Nanobody variants against a gammaproteobacterial stress protein

A surface where a helix runs through a loop into a strand poses a mixed chemical problem. A helix uses most of its backbone hydrogen bonds internally and mainly offers side chains, while an exposed strand can offer its backbone as well. A binder has to cover the greasy parts of such a surface without leaving polar groups buried and unpaired. Here the surface belongs to a stress protein from Gammaproteobacteria, and the binder is a nanobody, a single antibody domain whose binding loops are called CDR1, CDR2 and CDR3. All structures and binding effects below are computed rather than measured, and they may be mistaken.

Target sequence: MIKHVVLLNWKADVTPSQVEAVSAAFDALRQEIPEIVSYTFGPDAGIYRGNADYALIAEFRTEADLQAYVKHPRHQALMAEVTGPIMASFQSIQFKEGG

Starting nanobody: QLQLVESGGGLVQAGGSMRLSCAASGFSDNTVMGWHRQAPGKQRELVAKIFLEYTRYDDSVKGRFTISRDNTKNTVYLQMNSLKVEDTAVYYCAALDFVDYRLREYWGQGTQVTVSS

The predicted pose of the binder on its target:
């Protein structure tokens, strides 16, 4: 299993309703891409200062499945239309979990 | 630093065709490329964008304009057919690049398209 973790930071003028649109888009994407084993996301809870704004945690069986997800037409549309226009920066990591 | 240079603009009669080119210093699977236009006294507006296989067009140009990319030449094209006087504008190439965990927006200098009746 490959765990794919992304931390996202928004541009300064991004509104809560734009973030809700991101969550709705991720929720829809979960239903459309069969390679996704699990898909969990949401805004930072505000417990500590200095955190990223939003997190996505996804799980895939293989690296090939992660690549198919990244290149999936619906993921491309999401990046071009939803997250890309409002995102200031991101960081990501992929690690292997339980064989 | 991504560099964008537009070419191919000029004068064309209504009903004619024109192809714009945007030469980039480099782009990757992490680059959203697009064309915008600005008519005199109007706000700049999206015409078309391309990201990997994904494309989207403004409703006013659907069926007439086609965006494409050639990764071997680092070039994005806008094929404009059935041109109308209303398509007269300065056309700008734009890129949104996801490199180095940063989102960077780049713009070309623009190329004038004038459609005469």
């Amino acid at each position: 299993m490959i765990k794919h973790v992304v931390l996202l930071n928004w541009k300064a003028d991004v509104t809560p309703s734009q973030v809700e649109a991101v969550s709705a888009a991720f929720d829809a994407l979960r239903q459309e891409i069969p390679e996704i084993v699990s898909y969990t996301f949401g805004p930072d809870a505000g417990i500590y200062r200095g955190n990223a704004d939003y997190a996505l945690i996804a799980e895939f069986r293989t690296e090939a499945d992660l690549q198919a997800y990244v290149k999936h037409p619906r993921h491309q549309a999401l990046m071009a239309e939803v997250t890309g226009p409002i995102m200031a920066s991101f960081q990501s990591i992929q690690f292997k979990e339980g064989g | 630093q991504l560099q964008l240079v537009e070419s191919g603009g000029g004068l064309v009669q209504a009903g004619g065709s024109m192809r714009l080119s945007c030469a980039a210093s480099g782009f990757s699977d992490n680059t959203v490329m697009g064309w915008h236009r600005q008519a005199p006294g109007k706000q700049r507006e999206l015409v078309a964008k391309i990201f990997l296989e994904y494309t989207r067009y403004d409703d006013s140009v659907k069926g007439r304009f086609t965006i494409s990319r050639d990764n071997t030449k680092n070039t994005v094209y806008l094929q404009m057919n059935s041109l109308k006087v209303e398509d007269t504008a300065v056309y700008y190439c734009a890129a949104l690049d996801f490199v180095d965990y940063r989102l960077r927006e780049y713009w070309g200098q623009g190329t004038q398209v004038t459609v005469s009746s």

Residues are numbered sequentially along each chain, not by an antibody scheme. Each step makes one mutation in the running best, which at first is the starting nanobody.

Step 1 is E53Y, in CDR2, where the binder's glutamate uses its backbone to hydrogen bond with Q76 on the target helix. E53Y leaves the nanobody a weaker binder in the prediction. The variant cannot be placed reliably on the target, so its contacts are unknown. Tyrosine has the same backbone groups as glutamate, and the original contact therefore does not explain the loss.

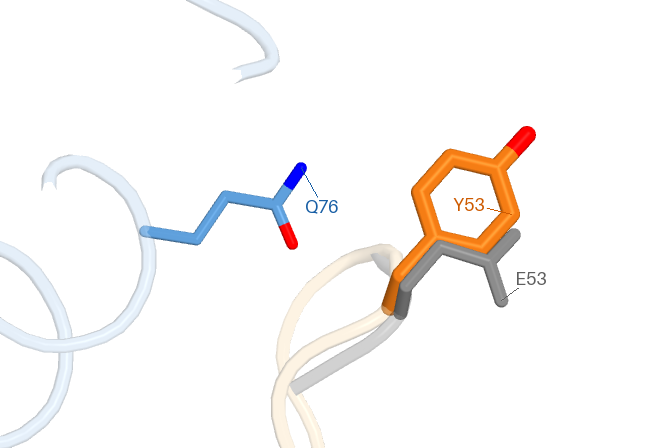
E53Y beside target Q76, with the old side chain in gray, the new one in orange and the target in blue. Only one of the repeated predictions is pictured each time, with dashes for its possible hydrogen bonds; the description keeps to bonds found in a majority of the models.

Step 2 is R56K, also in CDR2. The arginine lies against target E81 and forms a salt bridge with it. The R56K variant is predicted to be a weaker binder than the running best, and its position on the target is uncertain. Lysine keeps the positive charge, so the loss suggests that arginine's longer reach or its flat, hydrogen-bonding guanidinium group also matters.

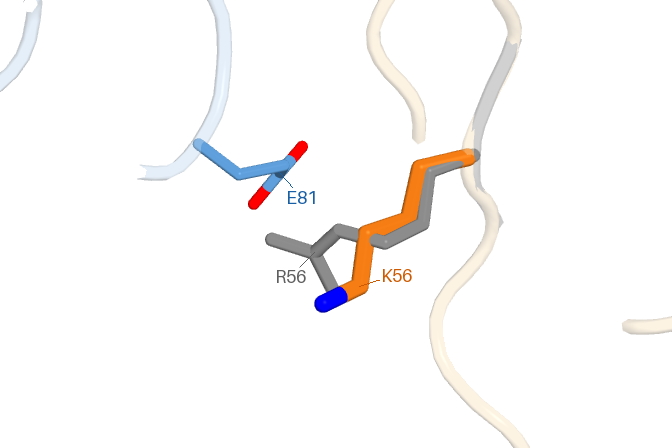
The R56K mutation next to target E81.

Step 3 moves to CDR1 with D29N, replacing an aspartate that forms a salt bridge with target K71. Here D29N lowers predicted binding, and no dependable complex emerges. Asparagine is almost the same size as aspartate but neutral, which makes the missing charge a plausible cause.

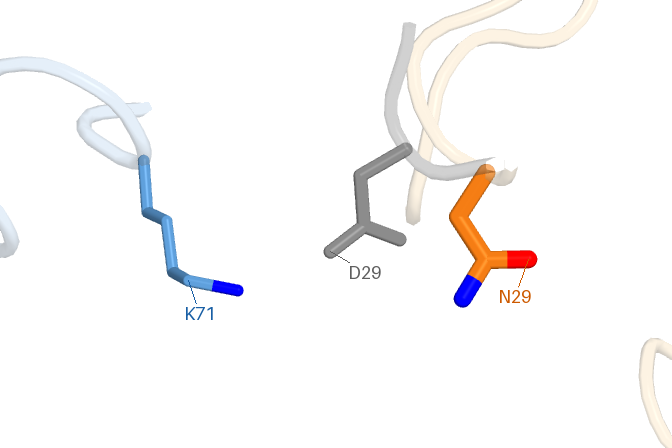
D29N laid onto the earlier design's pose, with target K71.

Step 4 is Y54T. This CDR2 tyrosine lies along the target helix against Q76, A77, A80 and E81, hydrogen bonding to Q76 through its backbone and to E81 through its hydroxyl. Y54T is expected to leave the nanobody a weaker binder. The model settles on no clear arrangement. Threonine has a hydroxyl too, but it is probably too short to cover the helix or reach E81.

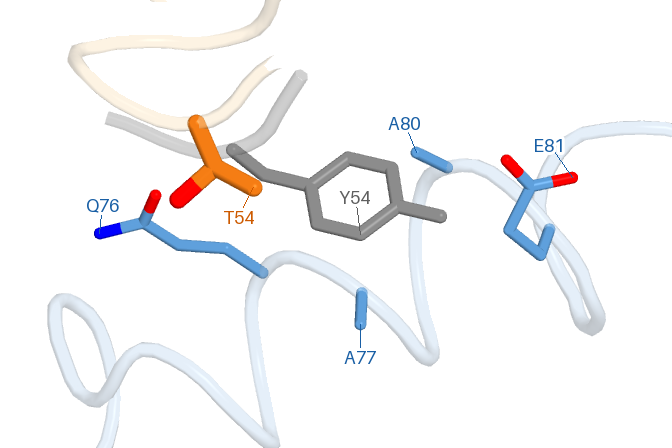
Y54T overlaid on the earlier pose, with target Q76, A77, A80 and E81.

Step 5, Y54W, puts a larger aromatic group in place of the same helix-covering tyrosine. The Y54W variant is modelled as a weaker binder than the running best, with no trustworthy placement. Tryptophan offers plenty of surface, but its shape differs and it has no hydroxyl, so size alone seems insufficient here.

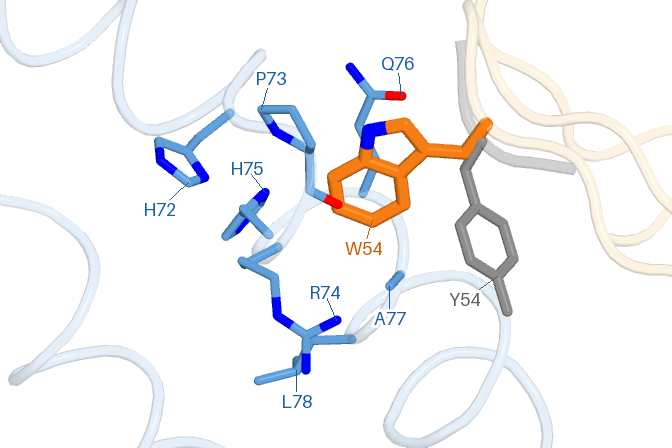
Y54W on the earlier pose, beside target residues H72 through L78.

Step 6 is K49N. The binder's lysine, in CDR2, hydrogen bonds to the backbone of target A80 and rests against E81, with which it forms a salt bridge. Here K49N lowers computed binding, and the new contacts cannot be read with confidence. Asparagine is shorter and uncharged, so it likely gives up the ion pair and falls short of the A80 carbonyl.

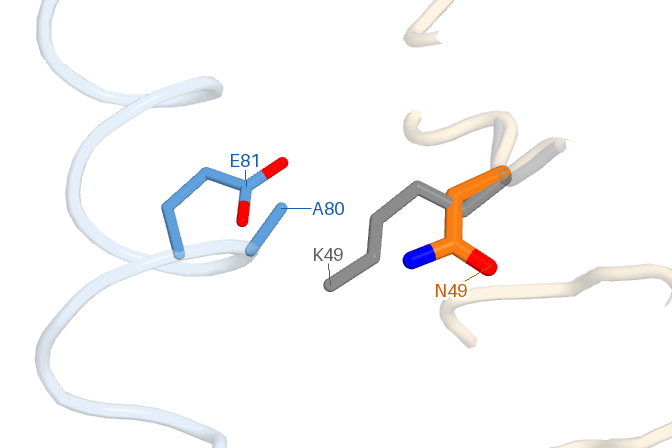
K49N superimposed on the earlier pose, with target A80 and E81.

Step 7, Y54I, exchanges the tyrosine on target Q76, A77, A80 and E81 for an aliphatic side chain. Y54I leaves the nanobody a weaker binder by prediction, without a well-defined binding position. Isoleucine is hydrophobic, but it branches close to the backbone and presumably replaces neither the flat ring nor the hydrogen bond to E81.

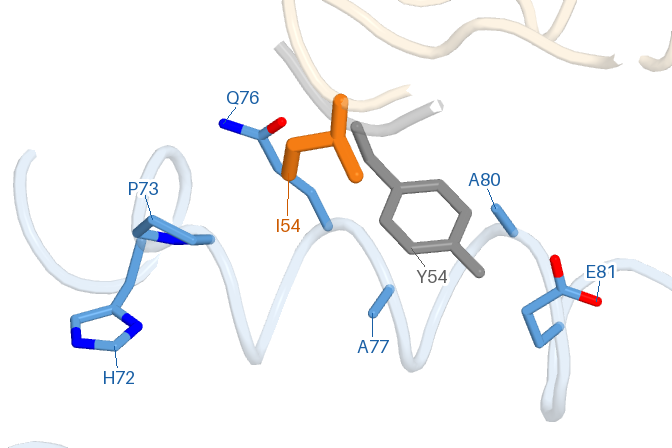
Y54I on the earlier pose, near target Q76, A77, A80 and E81.

Step 8 is F98L, in CDR3, where the phenylalanine sits against target M87 in the loop and F90 in the strand. The F98L variant is predicted to bind more weakly than the running best, and its docking is unresolved. Leucine is still greasy, but smaller and not flat. A ring may fit better against methionine and phenylalanine, both common partners of aromatic groups.

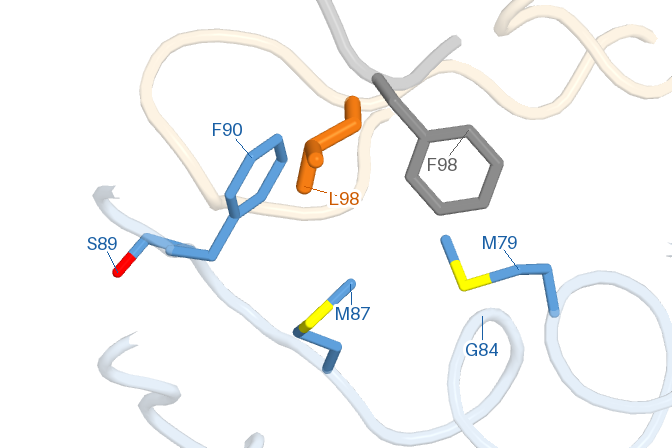
F98L overlaid on the earlier pose, among target M79, G84, M87, S89 and F90.

Step 9, E53M, returns to the binder glutamate whose backbone bonds to target Q76. Here E53M lowers modelled binding and yields no reliable structure of the complex. Methionine and tyrosine both replace a negative charge with a more hydrophobic group. The glutamate may therefore help through electrostatics or loop shape, although its contacts do not show how.

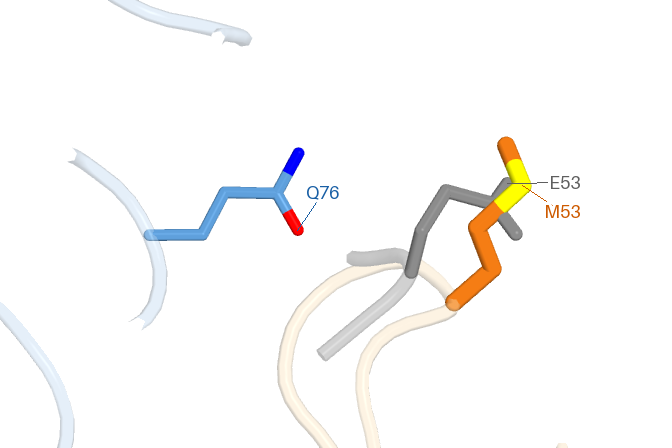
E53M laid onto the earlier pose, with target Q76.

Step 10, F98Y, adds a hydroxyl to the binder ring that touches target M87 and F90. F98Y is computed to leave the nanobody a weaker binder, and where the variant would sit is unclear. A hydroxyl is costly to bury without a partner, which could be the difficulty on this nonpolar patch. Together with F98L, the result suggests a preference for a plain aromatic ring.

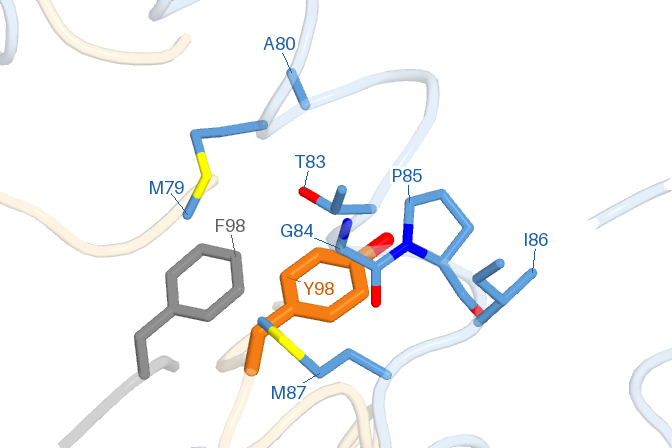
F98Y on the earlier pose, with target M79, A80 and T83 through M87.

Step 11, Y54F, keeps the ring that lies on the target helix and removes the hydroxyl that bonds to E81. The Y54F variant is expected to be a weaker binder than the running best. Its contacts are uncertain, but the mutation isolates the hydroxyl. All four replacements fit the inference that this position needs both the ring and the polar group at its tip.

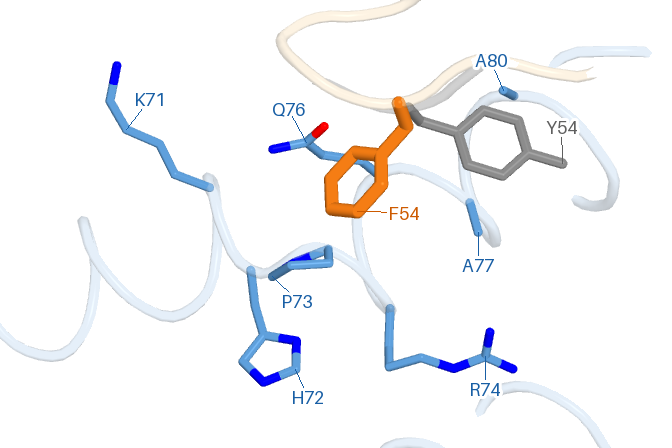
Y54F superimposed on the earlier pose, near target K71 through R74, Q76, A77 and A80.

Step 12 is L52K, at a CDR2 leucine that leans on target Q76. Here L52K lowers predicted binding, and the model offers no firm placement. Lysine may supply a poorer packing surface than leucine, and it brings a charge that is expensive to draw out of water.

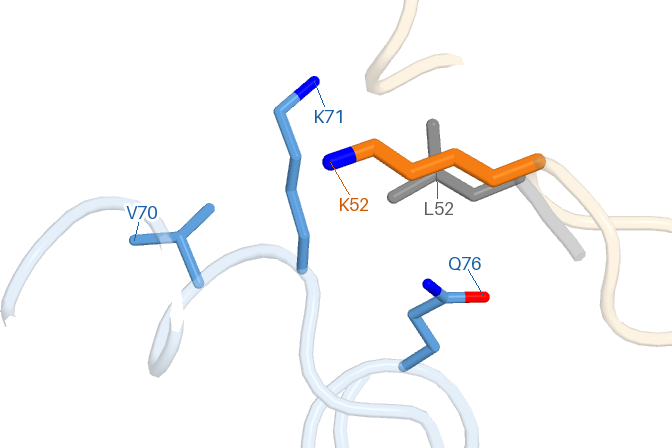
L52K overlaid on the earlier pose, with target V70, K71 and Q76.

Step 13 is Y101T, in CDR3. The tyrosine makes a backbone-to-backbone hydrogen bond with target F90 and lies against F90 and Q91. Y101T leaves the nanobody a far stronger binder in the prediction, and this variant becomes the running best. Threonine keeps the backbone bond and the contact with F90, while the contact with Q91 drops away. Beta-branched residues favor extended backbones, so threonine may hold this part of CDR3 ready to pair with the target strand. Relief from crowding by the large ring is another possibility.

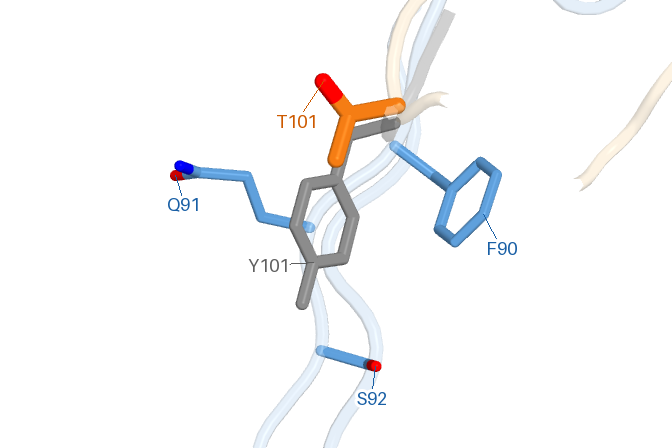
Y101T beside target F90, Q91 and S92.

Step 14, made with T101 in place, is R56E. It reverses the charge of the binder arginine that is salt-bridged to target E81. The R56E variant is predicted to be a far weaker binder than the running best, with no credible bound arrangement. Two carboxylates facing each other would likely repel. Since lysine also fell short, the position appears to need arginine's geometry as well as its charge.

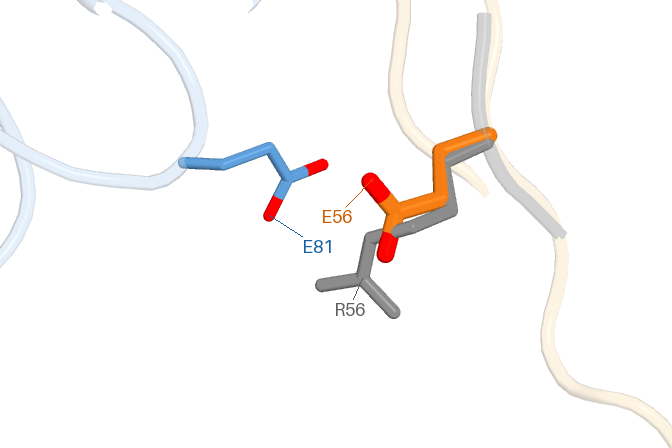
R56E laid onto the earlier pose, with target E81.

Step 15 is D29Y. In the running best, this CDR1 aspartate only grazes target K71. Here D29Y sharply lowers computed binding. The tyrosine makes just a glancing contact with target V70, and elsewhere binder T101 stops packing against target F90. These small changes do not account well for so large a drop. Both D29N and D29Y remove a negative charge, so attraction to K71 may count even without close contact.

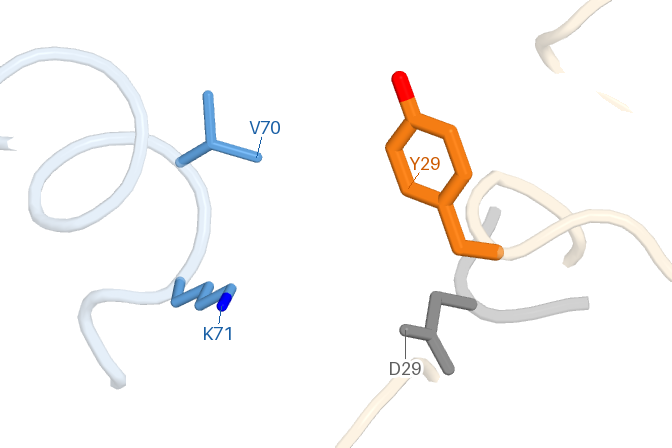
D29Y near target V70 and K71.

Step 16 is L103V. This CDR3 leucine touches target M87, S89 and F90, and its backbone hydrogen bonds with that of A88. L103V is predicted to leave the nanobody a stronger binder, and it joins Y101T in the running best. Valine keeps the backbone bond and the contacts with M87 and F90, and lies against A88 in place of S89. Elsewhere, binder E53 gains a hydrogen bond to target Q76, and T101 loses its packing against F90. As at position 101, a compact beta-branched residue may suit strand pairing, though the shifts elsewhere could contribute.

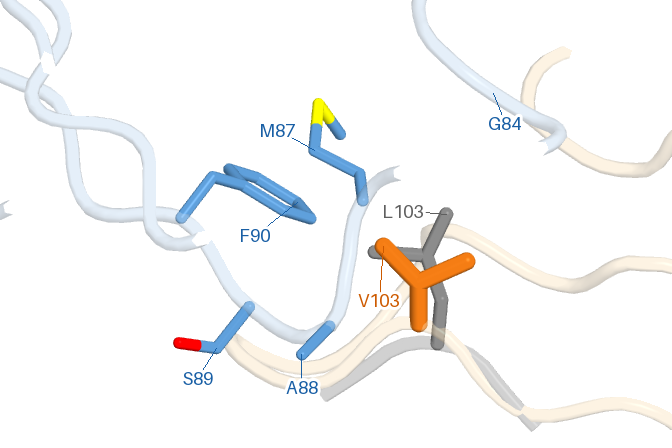
L103V among target G84, M87, A88, S89 and F90.

Step 17 is S28T, at a CDR1 serine with no consistent contact with the target. The S28T variant is about the same as the running best in predicted binding, and it is not carried forward. Threonine makes no lasting contact either, so its extra methyl group probably has little to act on.

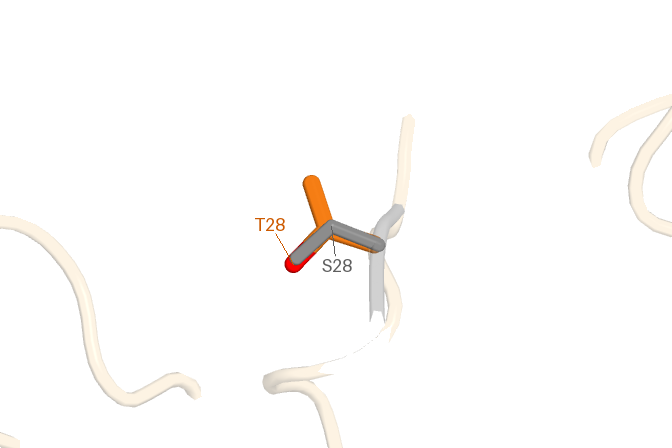
S28T, with no target residue close enough to be drawn.

Step 18 is V99S. This CDR3 valine follows binder F98 but has no stable contact with the target itself. Here V99S raises predicted binding, and the mutation is kept. Serine does not engage the target steadily either, and the hydrogen bond that E53 gained in step 16 disappears, so the contacts do not explain the improvement. A small polar residue might let the loop settle more easily or sit more comfortably in water.

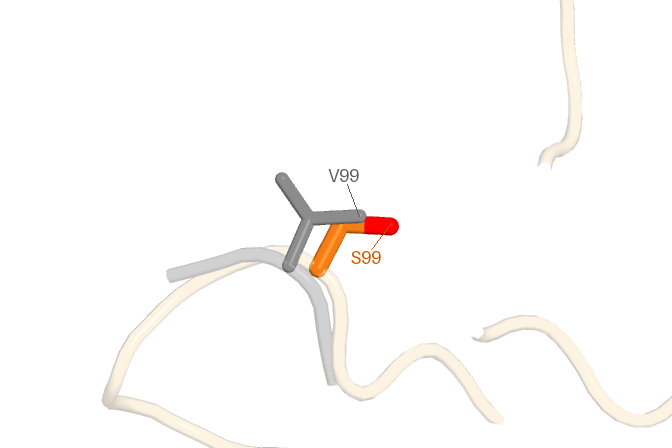
V99S, with no target residue near enough to appear.

The best design overall carries V99S, Y101T and L103V. It is predicted to bind far more strongly than the starting nanobody, and its interface is modelled with confidence.

Final nanobody: QLQLVESGGGLVQAGGSMRLSCAASGFSDNTVMGWHRQAPGKQRELVAKIFLEYTRYDDSVKGRFTISRDNTKNTVYLQMNSLKVEDTAVYYCAALDFSDTRVREYWGQGTQVTVSS

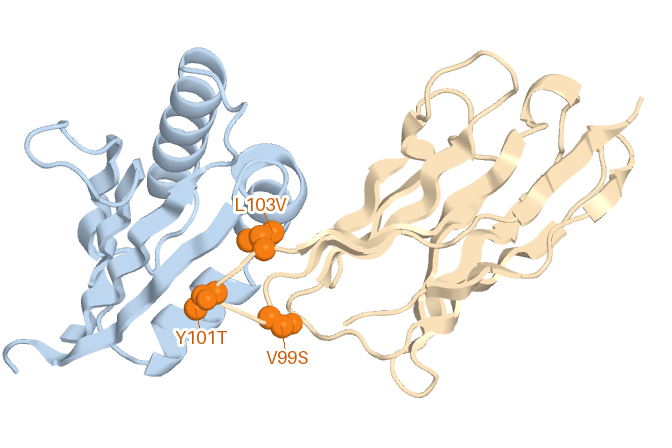
The whole final complex, with the target in pale blue, the binder in pale orange and the side chains that differ from the start as orange spheres.

The predictions favor a binder that holds the target helix with CDR2 and the following loop and strand with CDR3. On the helix, target E81 is met by binder K49 and R56, which form salt bridges, and by the hydroxyl of Y54, whose ring lies along the helix. Binder F51 covers target Q76, M79 and A80, with L52 against Q76 and V32 against A80. Further along, binder L96 rests on target G84 and P85, and the unsubstituted ring of F98 meets M79, G84, M87 and F90. The roles of V32, F51 and L96 rest on modelled contacts alone, since none was mutated.

At the strand, the predictions favor compact beta-branched residues, threonine at binder position 101 and valine at 103, whose backbones pair with target F90 and A88 respectively. In the final model T101 also touches target Q91. They prefer serine to valine at 99, and acidic residues at 29 and 53, for reasons the contacts leave partly or wholly open. They disfavor shortening the basic side chains around target E81 or removing their positive charge, placing lysine at binder position 52, and exchanging Y54 or F98 even for a close relative. The ring hydroxyl that is favored at 54, beside a target carboxylate, is disfavored at 98, among nonpolar side chains.